# Nanobody side chains at the surface of a YgiT-type zinc finger protein

The target was a bacterial YgiT-type zinc finger domain-containing protein.

Target sequence: MDRLQEEEKDMKCVICHGDEIKITDVKEEFTIGNDIIYVPIKVPVCKTCGERYYDRRTVQLLEEVEEKLIKTKSELKEVGKVLMYEVSHSL

Starting nanobody, numbered sequentially along its chain: QVQLQESGGGLVQAGGSLRLSCTTSGFTSRIRGVSWFRQAPGEEREFVGRIDASEGEARYADSVKGRFTISRDNAKNTFYLQMNSLKTEDTAVYYCAANLRFRNDLYWGQGTQVTVSS

Modelled complex:
Amino acid sequence: MDRLQEEEKDMKCVICHGDEIKITDVKEEFTIGNDIIYVPIKVPVCKTCGERYYDRRTVQLLEEVEEKLIKTKSELKEVGKVLMYEVSHSL
Amino acid sequence: QVQLQESGGGLVQAGGSLRLSCTTSGFTSRIRGVSWFRQAPGEEREFVGRIDASEGEARYADSVKGRFTISRDNAKNTFYLQMNSLKTEDTAVYYCAANLRFRNDLYWGQGTQVTVSS
Repeated sequence: MDRLQEEEKDMKCVICHGDEIKITDVKEEFTIGNDIIYVPIKVPVCKTCGERYYDRRTVQLLEEVEEKLIKTKSELKEVGKVLMYEVSHSL
Repeated sequence: QVQLQESGGGLVQAGGSLRLSCTTSGFTSRIRGVSWFRQAPGEEREFVGRIDASEGEARYADSVKGRFTISRDNAKNTFYLQMNSLKTEDTAVYYCAANLRFRNDLYWGQGTQVTVSS
């Protein structure tokens, strides 16, 4: 059993002292230039205050991903589009 | 690093309202969340609420839910705690605190006194 799963069972939130901390699928959001890039991961989340918890391995992974995204975006899957409707003031 | 300064505290009558401000500087783009705490004399610091800096979702301790609202003004690097229907039990020093992305350590402000008189 990895450390995140063990810590979930025994953790109290260091922010709010709540005891409902669960490993949750989250999308870590990176903004790089004009792009919003989501990186799905599993981390403990306090259900009372919303704080997320990261062990050293997870932080290292996310920092490596962010560095790679700054250099190149070659491993991305487009999941949607953000479109702008331009409103003309003359109908 | 991140610096925080609270303001807006003071004396208010029970049933009244007060808005606290938390102005942030240094590494503000890396802030994950801003939390409000309070501490009455001789008591432990108590969580009041937290707002996520990116999504803007706020969550509250049960003791203040429905009475307190946290918001932010991105243009001013400022977070607010709107306190309504104040009770004498809300008397405390109020602190804002922030954590950076992927870090749970809190950077604390100096605190502002709120006194609710009957």

All structures and effects on binding were computed predictions, not measurements.

## CDR1 and CDR2

The first design carried R32Y in CDR1 and was predicted to weaken binding. The binder's Arg32 had formed a salt bridge with target Glu28 while lying against target Arg52, despite their like charges. With tyrosine, the nanobody could not be placed reliably, which suggested that the attraction to Glu28 outweighed the repulsion. The start remained the parent sequence, the one on which edits were made.

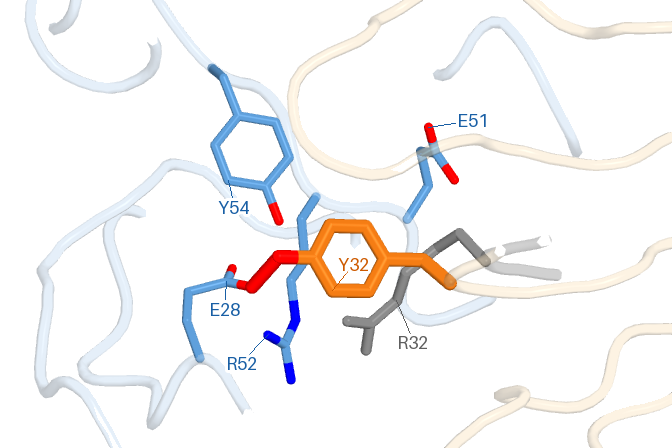
R32Y near target Glu28, Glu51, Arg52 and Tyr54, with the old side chain gray, the new one orange and target residues blue. In every panel, a dashed line is a polar contact in that particular model; some don't hold up in repeat predictions, and the text doesn't count them.

R32F/R59I also came out behind in the prediction. Phenylalanine could not keep the salt bridge to target Glu28, and isoleucine could not reproduce the hydrogen bond from binder Arg59 to the backbone of target Lys47. The resulting pose was uncertain, and either loss might have been responsible.

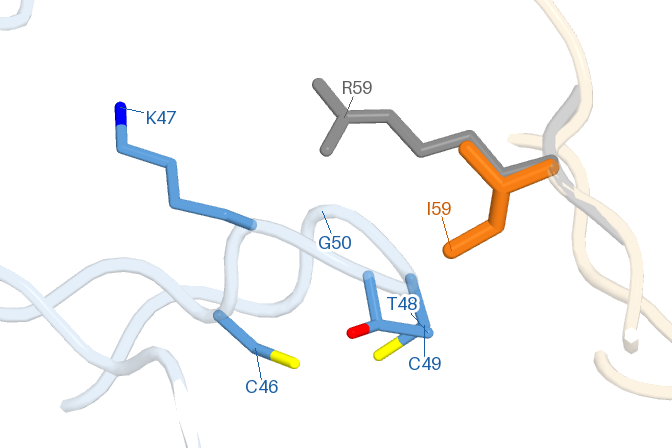
R59I, laid onto the earlier design's pose, beside target residues Cys46 to Gly50.

With S54M/E55D in CDR2, the modelled interface improved greatly. Binder Ser54 had lacked a steady partner, whereas methionine reached target Glu29. Shortening binder Glu55 to aspartate gave up a salt bridge with target Arg52. Elsewhere, binder Arg50 gained a hydrogen bond to the backbone of target Cys49, and binder Arg101 left target Phe30 and Glu66 for a salt bridge with Glu28. The benefit may have come from this wider rearrangement, and neither edit could be credited alone. Both entered the parent sequence.

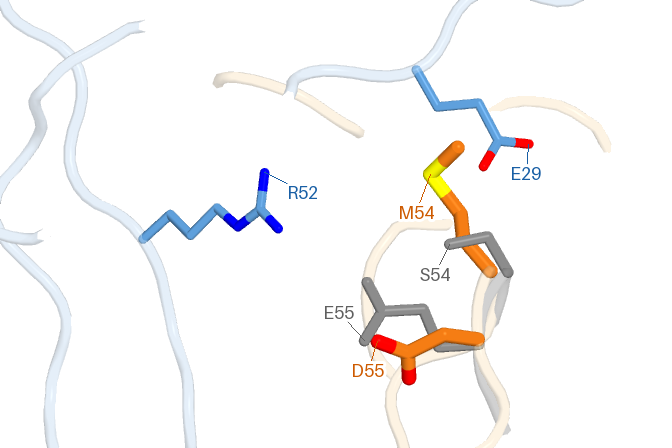
S54M/E55D with target Glu29 and Arg52.

R32W/R50Y made the nanobody far less likely to bind, by the model. In the parent sequence, Arg32 paired with target Glu28, and Arg50 paired with target Glu51 while also holding the Cys49 backbone. Bulky, neutral rings could replace neither charge, and no dependable complex emerged.

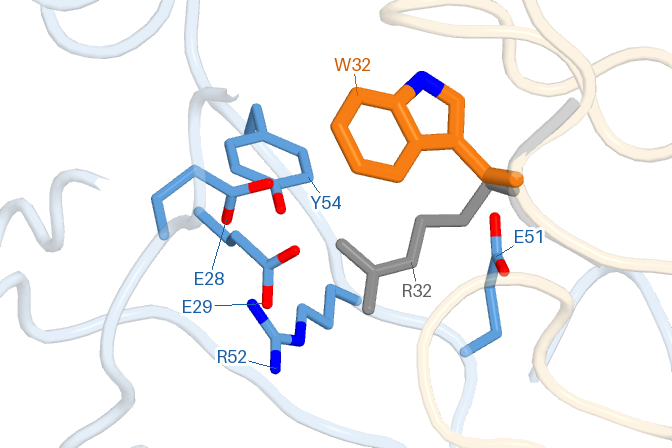
R32W, superimposed on the earlier design's pose, among target Glu28, Glu29, Glu51, Arg52 and Tyr54.

The single edit R50M was predicted to be very harmful. Methionine preserved much of arginine's length but lacked the guanidinium group that had engaged target Glu51 and the backbone of Cys49. The model found no convincing placement, so a long, flexible side chain was apparently insufficient without that polar tip.

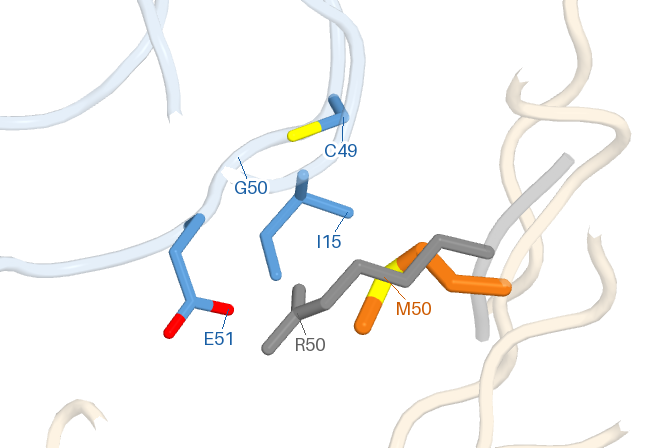
R50M beside target Ile15, Cys49, Gly50 and Glu51.

## The CDR3 aromatic site and the polar contacts

The modelled interface deteriorated sharply with R59S/F102T. Binder Phe102 had nestled among target Glu28, Phe30, Tyr54 and Leu62, while binder Arg59 had stretched along the target loop from Lys47 to Gly50. Both replacements were small and polar, and probably left these surfaces poorly covered, although the pose was too doubtful to show this.

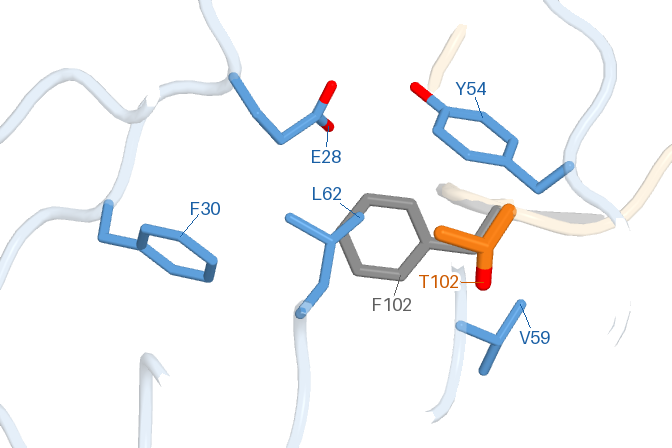
F102T amid target Glu28, Phe30, Tyr54, Val59 and Leu62.

R50Y/F102L fell far behind the parent sequence in the prediction. Leucine kept binder position 102 hydrophobic but removed its ring, and tyrosine removed the charge facing target Glu51. No reliable arrangement was found. Since replacing binder Arg50 alone had already been costly, this design said little about leucine itself.

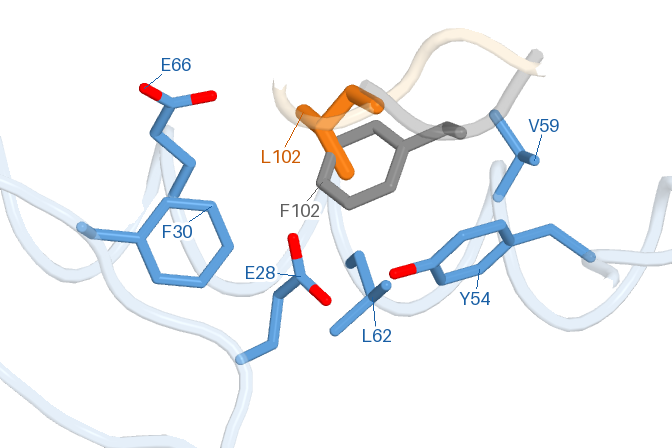
F102L with target Glu28, Phe30, Tyr54, Val59, Leu62 and Glu66.

R59H was predicted to be harmless, with no clear gain. Like arginine, histidine rested against target Thr48 and Cys49, though it no longer touched Gly50, and its hydrogen bond went to the backbone of Cys49 instead of Lys47. One backbone partner seemed able to substitute for another. The parent sequence kept Arg59.

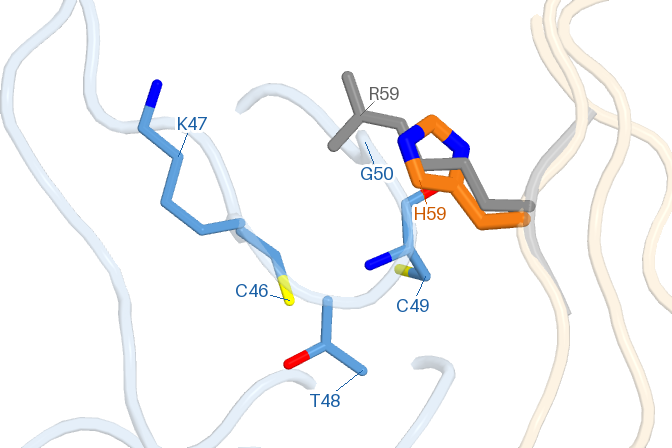
R59H along the target loop from Cys46 to Gly50.

R32K/R101K was predicted to weaken binding greatly. Both binder arginines had formed salt bridges with target Glu28, and Arg101 had also donated a hydrogen bond to the backbone of target Glu29. The lysines conserved charge, yet the complex became ill defined. At one or both positions, arginine's reach and its flat array of hydrogen bond donors probably mattered too.

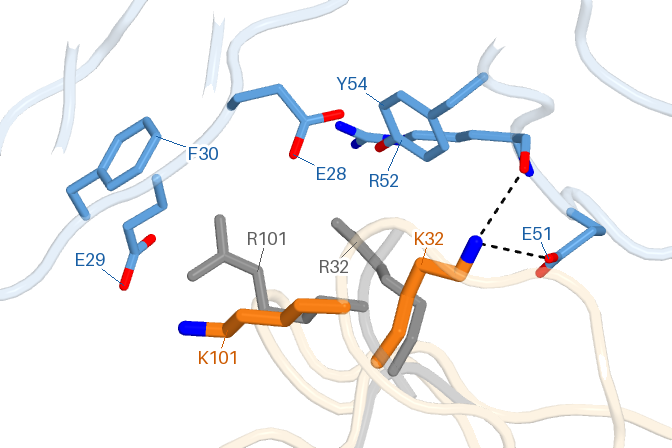
R32K/R101K near target Glu28, Glu29, Phe30 and Arg52.

## Around target Glu51 and along CDR3

The design carrying N99V was much less likely to bind, by the model. Binder Asn99 had made a hydrogen bond to target Glu51, which valine's side chain could not supply. The new geometry was unresolved, but a plausible cost was a branched, nonpolar group beside a carboxylate that needed polar partners.

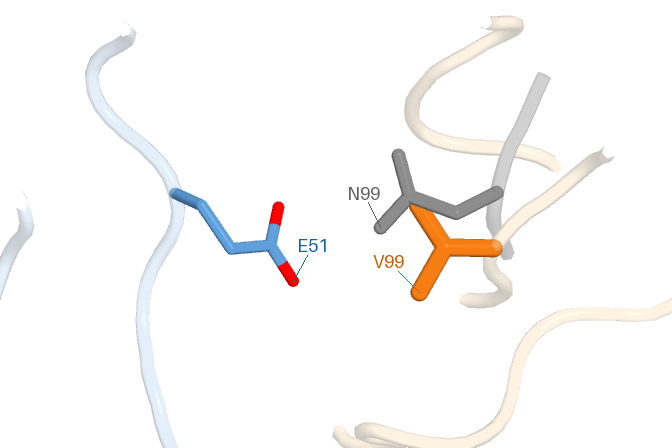
N99V next to target Glu51.

G33A, in CDR1, came out ahead in the prediction. Glycine had made no lasting contact, and alanine only grazed target Glu51, while binder Arg59 lost its contact with target Thr48. These changes did not explain the gain, although alanine may have steadied the loop by restricting its backbone. Ala33 joined the parent sequence.

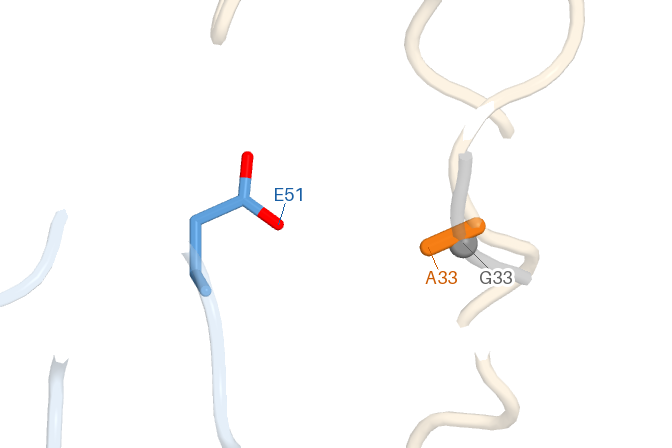
G33A next to target Glu51.

L100E/F102Y was predicted to strengthen binding. Binder position 100 had no consistent partner before or after. Tyrosine at 102 retained the ring's contacts with target Glu28, Tyr54, Val59 and Leu62, but not Phe30. Meanwhile, binder Arg101 settled against target Glu28, and binder Met54 lost touch with target Glu29. The contacts offered no clear cause, and the two edits were not tested separately. Both were carried forward into the parent sequence.

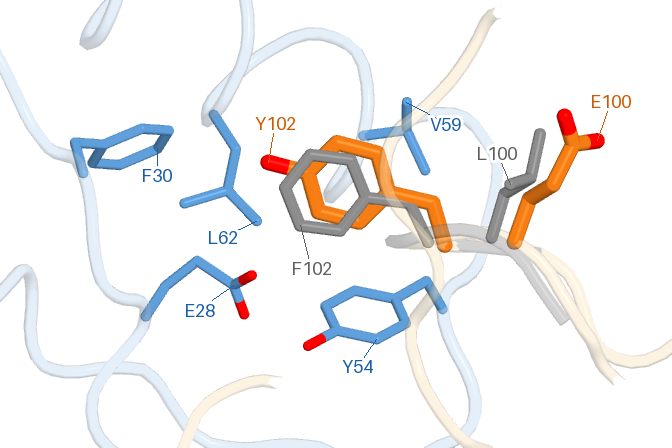
L100E/F102Y with target Glu28, Phe30, Tyr54, Val59 and Leu62.

## The target's cysteine-bearing loops

With R30G/R50L, the modelled interface deteriorated severely. Binder Arg30 had by then formed a salt bridge with target Glu29, which disappeared with glycine. Leucine at 50 still touched target Cys49, but both the backbone hydrogen bond and the salt bridge to Glu51 were gone. The remaining packing apparently could not make up for the lost polar contacts.

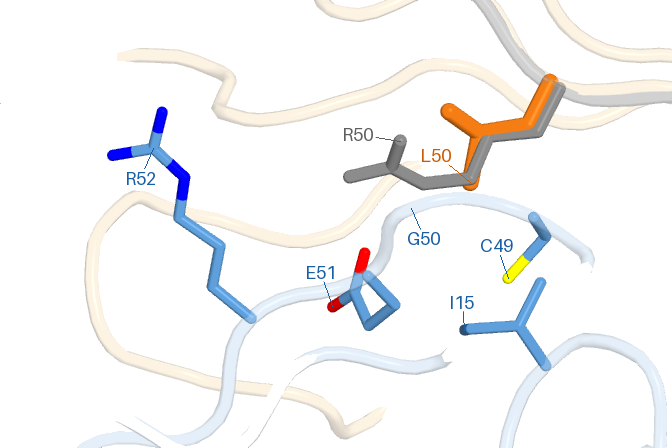
R50L among target Ile15, Cys49, Gly50, Glu51 and Arg52.

R59I/L106F was predicted to be strongly harmful. Isoleucine stayed against target Cys49 but lost the hydrogen bond to the Lys47 backbone and, unlike histidine earlier, formed no substitute. Phenylalanine at 106 met target Ile15, as leucine had. The missing bond, the extra bulk or both could have been at fault.

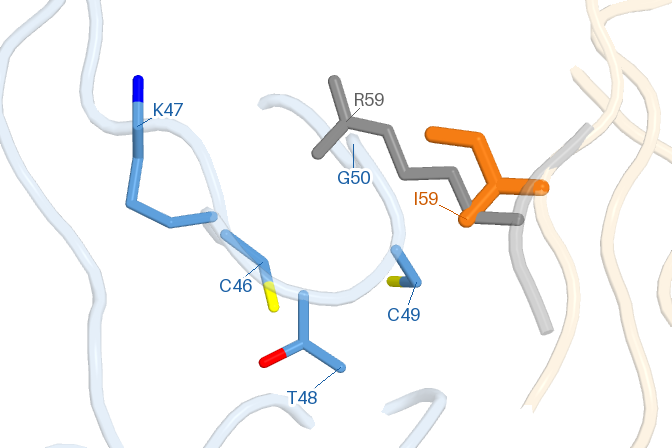
R59I beside target Cys46, Lys47, Thr48, Cys49 and Gly50.

The prediction put R50T/N104M far behind the parent sequence. Threonine kept only a packing contact with target Cys49. Binder Asn104 had hydrogen bonded to target Glu51 and the Arg52 backbone while leaning on Tyr53; methionine instead spread across target Val14, Ile15, Glu51 and Tyr53. Binder Arg59 also regained contact with target Gly50. Broader packing seemed a poor exchange for the polar network around Glu51.

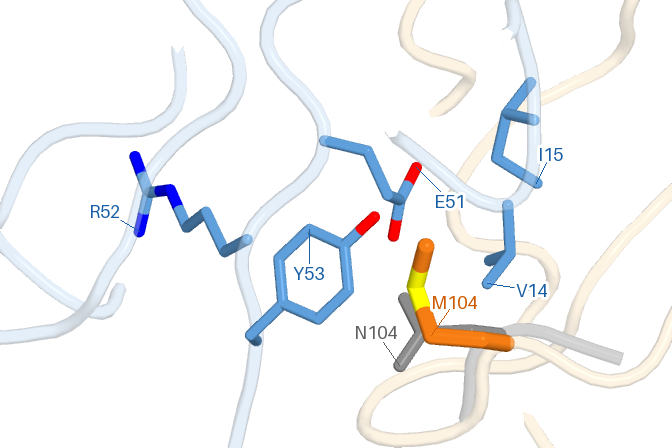
N104M with target Val14, Ile15, Glu51, Arg52 and Tyr53.

## The target strand and helix facing CDR3

R50Q/Y102M was predicted to weaken binding substantially. Glutamine could donate hydrogen bonds but had no charge for target Glu51, and methionine lacked the ring that had lain against target Tyr54, Val59 and Leu62. With no trustworthy pose and both edits made together, their effects could not be separated.

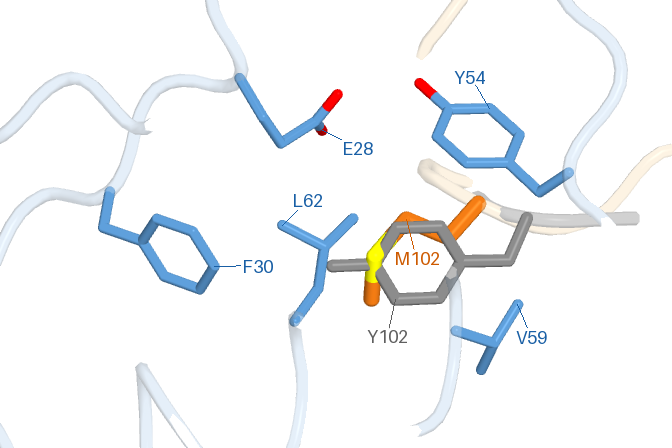
Y102M amid target Glu28, Phe30, Tyr54, Val59 and Leu62.

R101N alone caused a large deterioration in the modelled interface. Binder Arg101 had lain across target Glu28 and Phe30, forming a salt bridge with the former and a hydrogen bond to the Glu29 backbone. Asparagine scarcely reached Glu28, and binder Tyr102 lost its own contact with that residue. Length and charge together probably anchored this part of CDR3 to the strand.

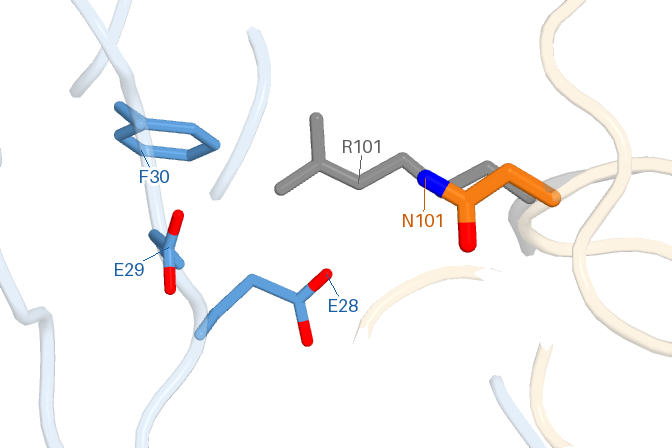
R101N beside target Glu28, Glu29 and Phe30.

R50H/Y102K left the nanobody far less likely to bind, by the model. Histidine, shorter and mostly neutral, was an unlikely replacement for the arginine spanning target Cys49 and Glu51. Lysine brought a charge to where tyrosine had met target Val59 and Leu62. Either mismatch could have contributed, but the placement was too uncertain to tell, and the parent sequence stayed unchanged.

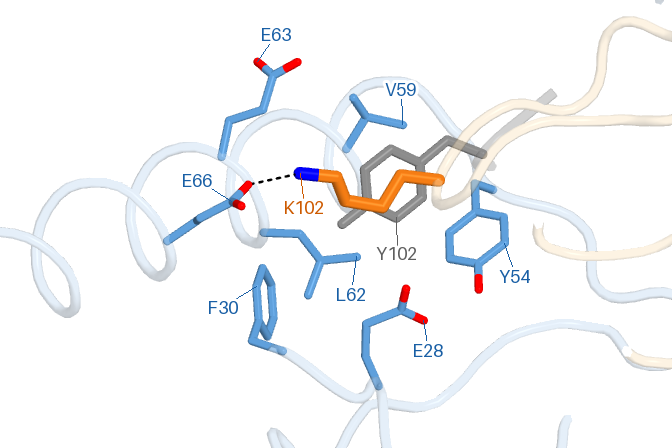
Y102K near target Glu28, Phe30, Tyr54, Val59, Leu62, Glu63 and Glu66.

## The whole interface

The best design carried G33A/S54M/E55D/L100E/F102Y. It came out far ahead of the start in the prediction, with a confidently modelled interface.

Its sequence: QVQLQESGGGLVQAGGSLRLSCTTSGFTSRIRAVSWFRQAPGEEREFVGRIDAMDGEARYADSVKGRFTISRDNAKNTFYLQMNSLKTEDTAVYYCAANERYRNDLYWGQGTQVTVSS

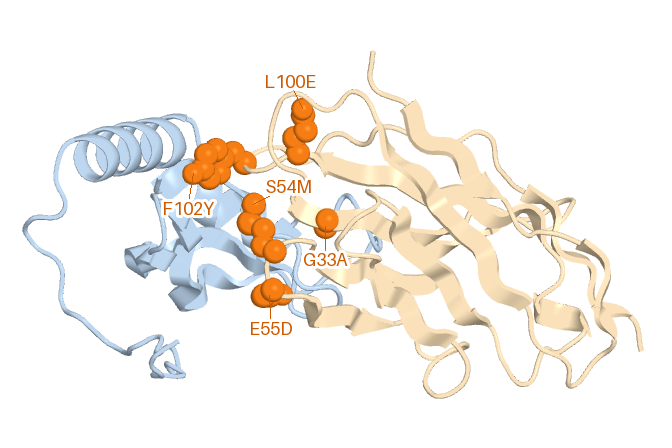
The final complex, with the target pale blue, the binder pale orange and side chains that differ from the start as orange spheres.

The predictions favored a binder that supplied polar partners to the target's glutamates and exposed backbone. Binder Arg50, Asn99 and Asn104 surrounded target Glu51, binder Arg32 and Arg101 paired with target Glu28, and binder Arg30 reached target Glu29. Single edits gave the clearest support for arginine at 32, 50 and 101 and asparagine at 99.

Around this network, the favored designs placed phenylalanine or tyrosine at 102 against target Tyr54, Val59 and Leu62. Position 59 accepted arginine or histidine, each able to hydrogen bond to the target backbone. Binder Phe37, Phe47 and Leu106 gave target Ile15 a hydrophobic cover, although the two phenylalanines were never varied. Alanine was preferred to glycine at 33, while S54M/E55D and L100E/F102Y were supported only as pairs.

The predictions argued against trading the charged and hydrogen bonding side chains for hydrophobic ones, shortening binder Arg101, or swapping both arginines at target Glu28 for lysine. Designs without a ring at 102 also fared badly in the model, though each carried a second edit.